Substitutions in a nanobody against an alphaproteobacterial HTH protein

The target was a DNA binding HTH domain-containing protein from Alphaproteobacteria, possibly a single domain of it.

Target sequence: MDTSIPMNGGEGTLPMLNAAGEVTTLNAMEADMIRLAISKYNDQMTEVARCLGIGRSTLYRKVAEFGIESGR

Starting nanobody, numbered sequentially along the chain: QVQLVESGGGSVQAGGSLRLSCAASGSTSGIASLGWYRQAPGKQRELVAAIFDDGSTVYADFVKGRFTISRDNAKNTVYLQMNSLKPEDTAVYYCKAIVIAPDPGGRWYSYWGQGTQVTVSS

Computed backbone of the complex, before any changes:
């Protein structure tokens, strides 16, 4: 990644560093990406799965694994 | 909306077994996943096991073959068979449902039960 990627946790973006200033783990990044997609697509799991490039059953497995809650 | 009722918790000595049940009621069509999570004092709630509408399952690494999740579709009930229990398994165990609404976009909701206490003494 180059420095052009936003480092701040704004709407539509994800931070590359955790609160301690260290690079985010791959698992943490995956969980945050799924949370971002769910928020961006208003809990519409068909579109979330499509945009993440995974099947719906895979999405539900990841949601369960990461303990992700429905938005709103 | 869906209501979840856990049962089967209790106290047991290390090495013992318990079987948790979670009965789902209400608008149960569209349940995509039923699963168990646990929370020990001072810890974050963590996945234990889940079963999905296609029959596939997922288990946390700490389970290591000791627990088995199963589902009785006729009763909308999920079970967690817990064997070889250890003191570190002491926690409140929560049932969680993931529900997909019938709309074309597949809007989803999550629901939690009230929890059932499991205590494993050494």
């Amino acid at each position: 990644m180059d420095t052009s990627i936003p480092m701040n946790g704004g709407e539509g973006t994800l931070p590359m560093l955790n609160a301690a200033g260290e690079v985010t783990t791959l698992n943490a990044m995956e969980a945050d990406m799924i949370r971002l997609a769910i928020s961006k697509y208003n809990d519409q799991m068909t579109e979330v799965a499509r945009c993440l490039g995974i099947g719906r059953s895979t999405l539900y497995r990841k949601v369960a694994e990461f303990g992700i809650e429905s938005g709103r | 909306q869906v209501q979840l009722v856990e049962s089967g918790g209790g106290s047991v000595q290390a090495g013992g077994s318990l079987r948790l049940s979670c009965a789902a009621s209400g608008s149960t069509s569209g349940i995509a996943s039923l699963g168990w999570y646990r929370q020990a004092p001072g810890k974050q709630r963590e996945l234990v096991a889940a079963i999905f509408d296609d029959g596939s399952t997922v288990y946390a690494d700490f389970v290591k073959g000791r627990f088995t999740i199963s589902r009785d579709n006729a009763k909308n009930t999920v079970y967690l068979q817990m064997n070889s229990l250890k003191p570190e398994d002491t926690a409140v165990y929560y049932c969680k449902a993931i529900v997909i609404a019938p709309d074309p976009g597949g809007r989803w909701y999550s629901y939690w039960g009230q929890g059932t206490q499991v205590t494993v003494s050494s």

All structures and changes in binding described here were computed predictions, and none was measured in a laboratory.

Round 1. Predicted binding by the F52N, G106A, Y109S variant trailed that of the starting design. The binder's Phe52, in CDR2, had rested against the target's helical Tyr60, Arg61 and Ala64. In CDR3, Gly106 had hydrogen-bonded backbone to backbone with target Met45, while Tyr109 only grazed target Ser70. The variant could not be placed reliably, leaving its contacts unknown. Losing an aromatic face or crowding the glycine position might have been responsible.

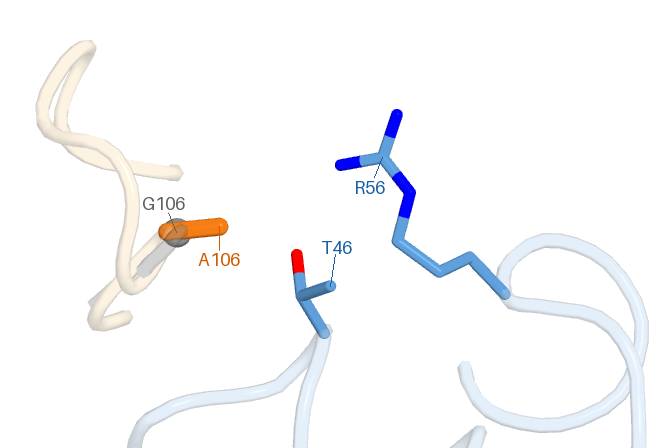
Close-up of G106A with target Thr46 and Arg56, showing the old side chain in gray, the new one in orange and target residues in blue. The close-ups each come from a single predicted structure, whose polar contacts are dashed; the text counts only contacts that most of the models share.

Round 2. For V58L with R107S, the computed call was that binding went up. In CDR2, Val58 had only brushed the target's Arg61 and Glu65, whereas the longer leucine lay against Glu65. In CDR3, Ser107 hydrogen-bonded to target Gln44, replacing the arginine's bond to the backbone of target Asn42. Binder Trp108 lost its backbone bond to target Asp43, and binder Ser110 its bond to target Glu69. Better packing may have outweighed these losses, although neither substitution was tested alone. Both were carried forward in the working design.

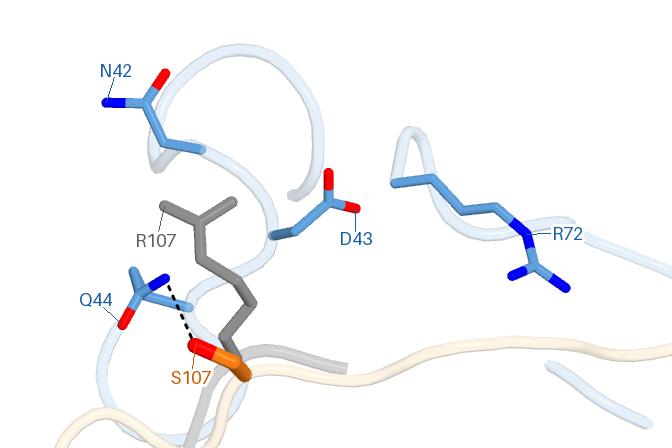
Close-up of R107S with target Asn42, Asp43, Gln44 and Arg72.

Round 3. The binder with L58R and Y109D was predicted to underperform the working design. Arg58 formed a salt bridge with target Glu65, and binder Asp54 gained one with target Arg61. Asp109 exchanged the tyrosine's contact with target Arg72 for a hydrogen bond to target Ser70. However, binder Trp108 drew away from target Ile68, and binder Ser110 lost its bonds to Ser70. Surface salt bridges compete with water, and these apparently did not repay what was lost.

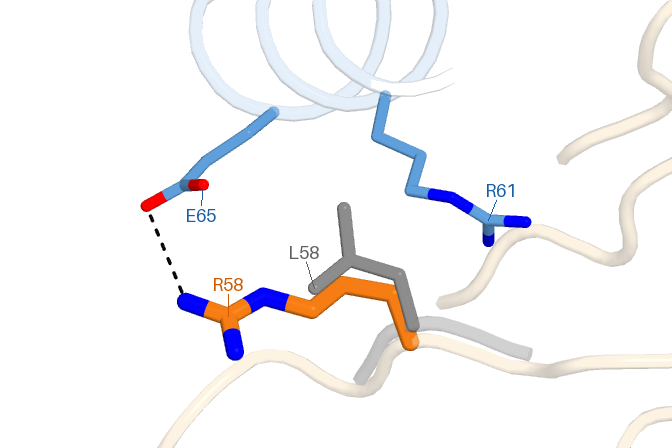
Close-up of L58R with target Arg61 and Glu65.

Round 4. Modelled binding by the L58N, P104E, Y109D variant fell short of that of the working design. The polar Asn58 kept little of the leucine's contact with target Glu65. In CDR3, Glu104 preserved the proline's backbone hydrogen bond to target Thr46, an interaction needing no particular side chain. Asp109 again bonded to target Ser70, while binder Trp108 lost target Ile68 and binder Ser110 lost its bond to the Ser70 backbone.

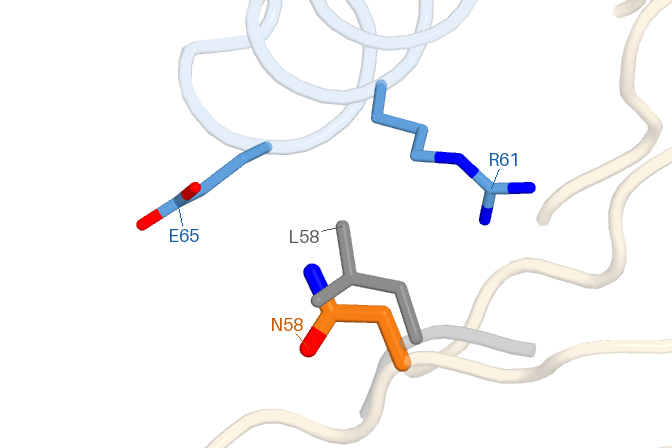
Close-up of L58N with target Arg61 and Glu65.

Round 5. With F52Y, S56Y and S107H, the prediction was that binding went sharply down. The binder's Phe52 had covered target Arg61 and Ala64, its Ser56 in CDR2 had hydrogen-bonded to Arg61, and its Ser107 had bonded to target Gln44. No dependable complex emerged. All three replacements were larger, and two tyrosines beside the same helix may have crowded it, but their effects could not be separated.

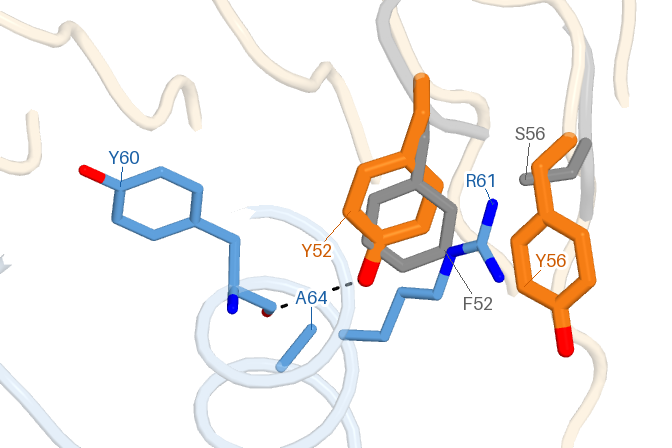
Close-up of F52Y and S56Y with target Tyr60, Arg61 and Ala64.

Round 6. The binder with Y109D alone matched the working design in predicted binding. The aspartate gave up the ring's contact with target Arg72 and hydrogen-bonded to target Ser70. Binder Ser110 lost its bond to the Ser70 backbone, while Ile98 in CDR3 gained contact with target Val63. The substitution was not kept. Its neutrality suggested that the declines in rounds 3 and 4 owed more to replacing Leu58, with P104E also a possible cause in round 4.

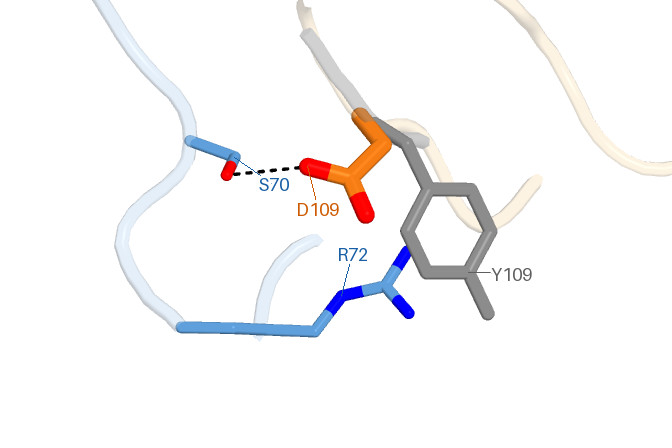
Close-up of Y109D with target Ser70 and Arg72.

Round 7. Computed binding by the F52G, L58V variant lagged far behind that of the working design. Glycine removed the ring that had covered target Arg61 and Ala64, and valine shortened the side chain that had reached target Glu65. The variant's position on the target was uncertain. Since the starting design had formed a complex with Val58, the missing phenylalanine was the likelier cause.

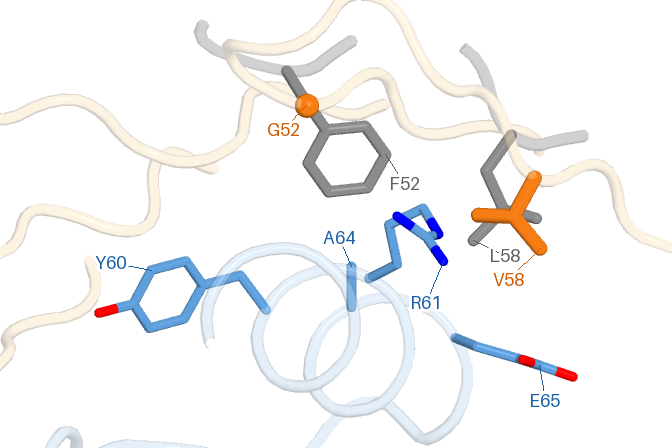
Close-up of L58V and F52G with target Tyr60, Arg61, Ala64 and Glu65.

Round 8. The forecast for G106A, Y109P and S110F was a steep drop in binding. These CDR3 positions had supplied the backbone bond to target Met45, the contact with target Arg72 and the hydrogen bonds to target Ser70, respectively. No trustworthy arrangement was found. Alanine and proline restrict the backbone more than the residues they replaced, and phenylalanine lacks serine's hydroxyl, so any of them could have disturbed the loop's fit.

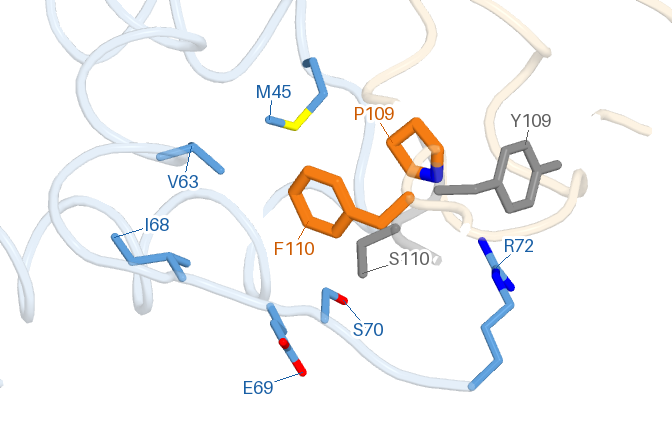
Close-up of S110F and Y109P with target Met45, Val63, Ile68, Glu69, Ser70 and Arg72.

Round 9. The binder with A101L was expected to bind about as well as the working design. Neither alanine nor leucine at this CDR3 position made lasting contact with the target, although nearby binder Ile98 gained contact with target Tyr60. The added hydrophobic surface apparently found no partner, and the substitution was left out.

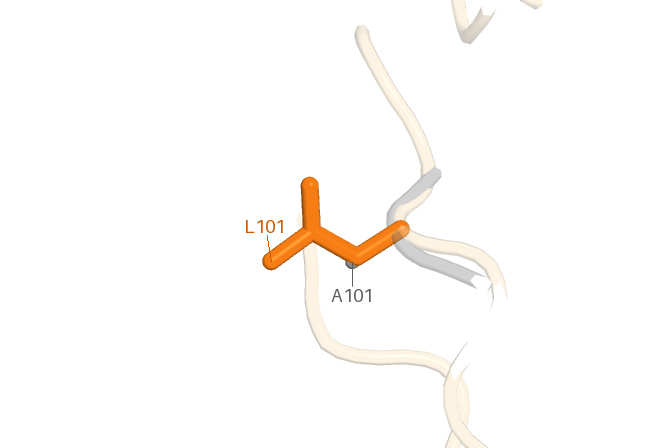
Close-up of A101L, with no target residue near enough to be drawn.

Round 10. Predicted binding by the G105L variant resembled that of the working design. Leu105, in CDR3, retained the glycine's backbone hydrogen bonds to target Met45 and Thr46 and laid its side chain against target Gln44. Binder Ser107 lost its bond to Gln44, and a backbone bond to target Ser70 passed from binder Ser110 to Trp108. The position thus had room for a side chain, but gains and losses seemed to cancel, and glycine stayed.

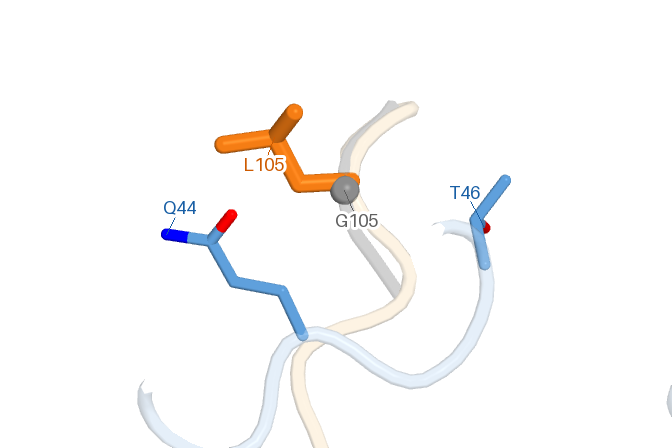
Close-up of G105L with target Gln44 and Thr46.

Round 11. For A50T with S110R, the computed call was that binding went far down. Ala50, in CDR2, had sat at the edge of contact with target Ala64, and Ser110 had hydrogen-bonded to target Ser70. The variant took up no reliable position. A branched threonine may have fitted poorly beside the helix, or a long arginine may have disrupted the serine's close polar contacts.

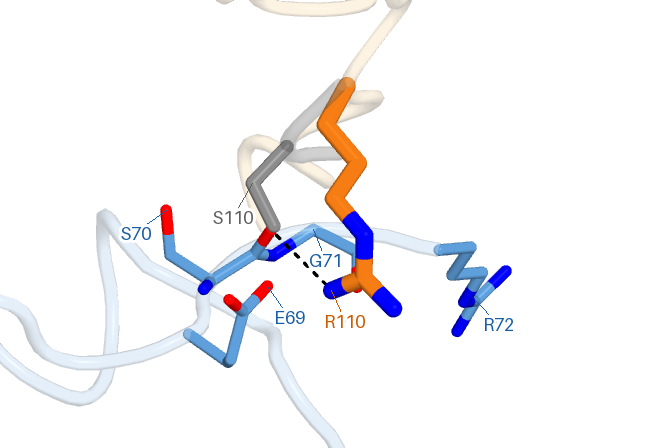
Close-up of S110R with target Glu69, Ser70, Gly71 and Arg72.

Round 12. The binder with I100P was predicted to outbind the working design. Proline at this CDR3 position lay against target Tyr60, as isoleucine had, and binder Ile98 also met that ring. Binder Ser107 switched from target Gln44 to touching and hydrogen-bonding with target Arg72, while binder Gly105 lost its backbone-to-backbone bonds with target Met45 and Thr46. Proline stacks well against aromatic rings and may also have stiffened the loop in a useful shape. It joined the working design.

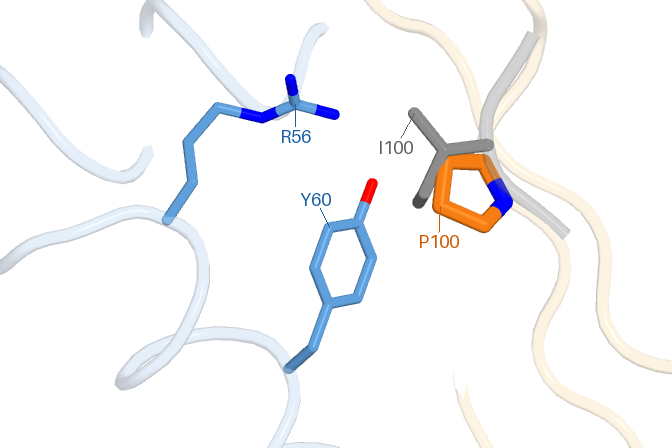
Close-up of I100P with target Arg56 and Tyr60.

Round 13. Modelled binding by the A50Q variant fell far below that of the working design. Glutamine made fuller contact with target Ala64 than alanine had, and binder Lys96 gained a salt bridge with target Glu69. These gains did not explain the decline. Together with round 11, the result suggested that the space beside Ala64 suited a small, nonpolar residue.

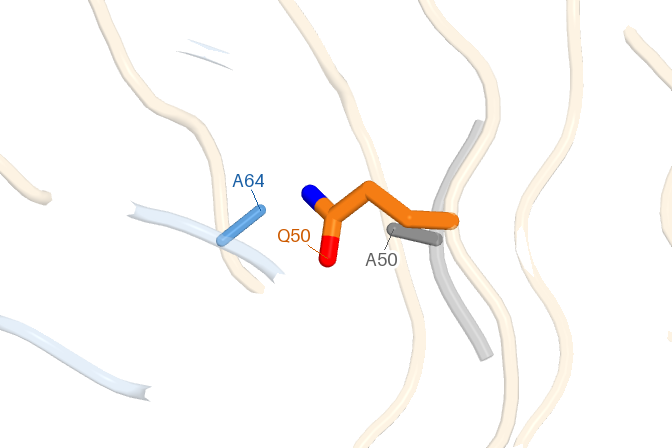
Close-up of A50Q with target Ala64.

Round 14. With A32E, A101L and Y109D, the prediction was that binding went up. In CDR1, Ala32 had by then no consistent target contact, whereas the longer glutamate reached target Tyr60. Leu101 now met target Arg72, and Asp109 both lay against that arginine and formed a salt bridge with it, while binder Ser107 lost its hold there. This pairing of hydrocarbon and negative charge suited arginine's long chain and positive tip. A101L and Y109D had each been neutral before Pro100 arrived, so the gain could have come from Glu32, the combination or the altered loop. All three were carried forward.

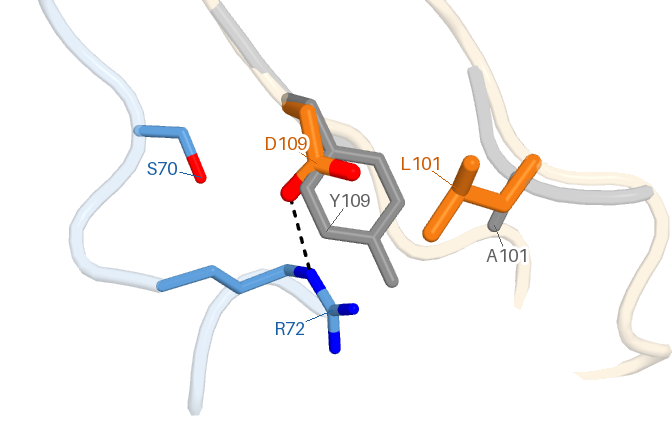
Close-up of Y109D and A101L with target Ser70 and Arg72.

Round 15. The binder with F52Y, L101D and G106N was predicted to underperform the working design by a wide margin. Tyr52 kept target Arg61 but lost Ala64. Asp101 left target Arg72 and only skimmed target Arg56. Asn106 lost the backbone bond to target Met45 and merely brushed that stretch. Elsewhere, binder Tyr37 lost contact with target Gly67, binder Asp109 no longer lay against Arg72, and binder Ser110 traded its bond to target Ser70 for one to Glu69. The loosening was too widespread to assign to one substitution.

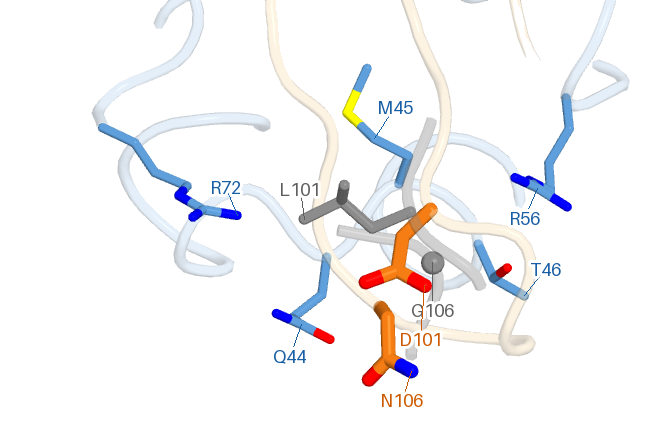
Close-up of G106N and L101D with target Gln44, Met45, Thr46, Arg56 and Arg72.

Round 16. Computed binding by the I98R variant trailed that of the working design badly. The binder's Ile98 had nestled against target Tyr60, Val63 and Ala64, and with arginine no credible complex was obtained. A long, charged side chain was probably ill suited to this largely nonpolar patch of helix.

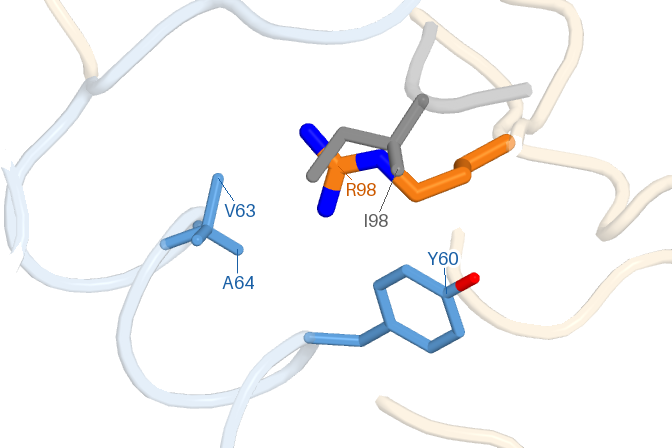
Close-up of I98R with target Tyr60, Val63 and Ala64.

The best design overall was that of round 14, carrying A32E, V58L, I100P, A101L, R107S and Y109D. Its predicted binding was far better than that of the starting nanobody, and its interface was modelled with confidence.

Final sequence: QVQLVESGGGSVQAGGSLRLSCAASGSTSGIESLGWYRQAPGKQRELVAAIFDDGSTLYADFVKGRFTISRDNAKNTVYLQMNSLKPEDTAVYYCKAIVPLPDPGGSWDSYWGQGTQVTVSS

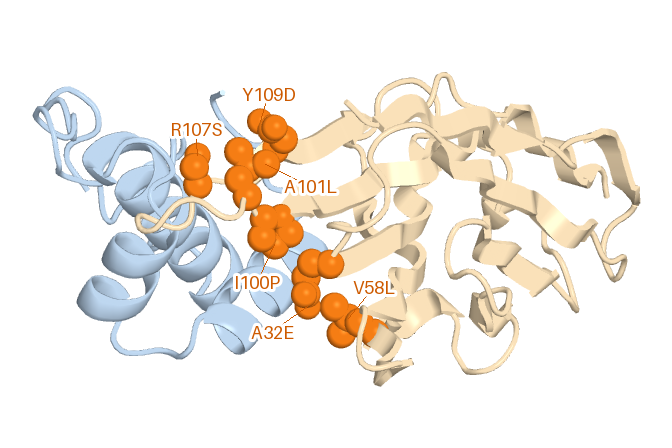
The whole final complex, with the target in pale blue, the binder in pale orange and side chains that differ from the start as orange spheres.

The predictions favored nonpolar cover for the target helix running through Tyr60 to Glu65: isoleucine at binder position 98, proline at 100, phenylalanine at 52 and leucine at 58, with a small alanine at 50. Binder Glu32 also reached Tyr60, and Ser56 hydrogen-bonded to target Arg61. Binder Trp108, never substituted, lay among target Ile38, Met45, Tyr60 and Val63, while framework residues Tyr37, Leu47 and Trp112 met the end of the helix and the loop beyond.

Around this core, the favored design bonded to target Met45 and Thr46 through the backbone at binder positions 105 and 106, of which 105 tolerated leucine. It had a small hydroxyl side chain at 110 for target Ser70, and a leucine at 101 and an aspartate at 109 for target Arg72. The predictions argued most directly against arginine at 98 and glutamine at 50. Every variant that replaced Phe52, Gly106 or Ser110, or put a polar residue at 58, also fared worse, though always alongside other substitutions. New salt bridges alone were no assurance of better predicted binding.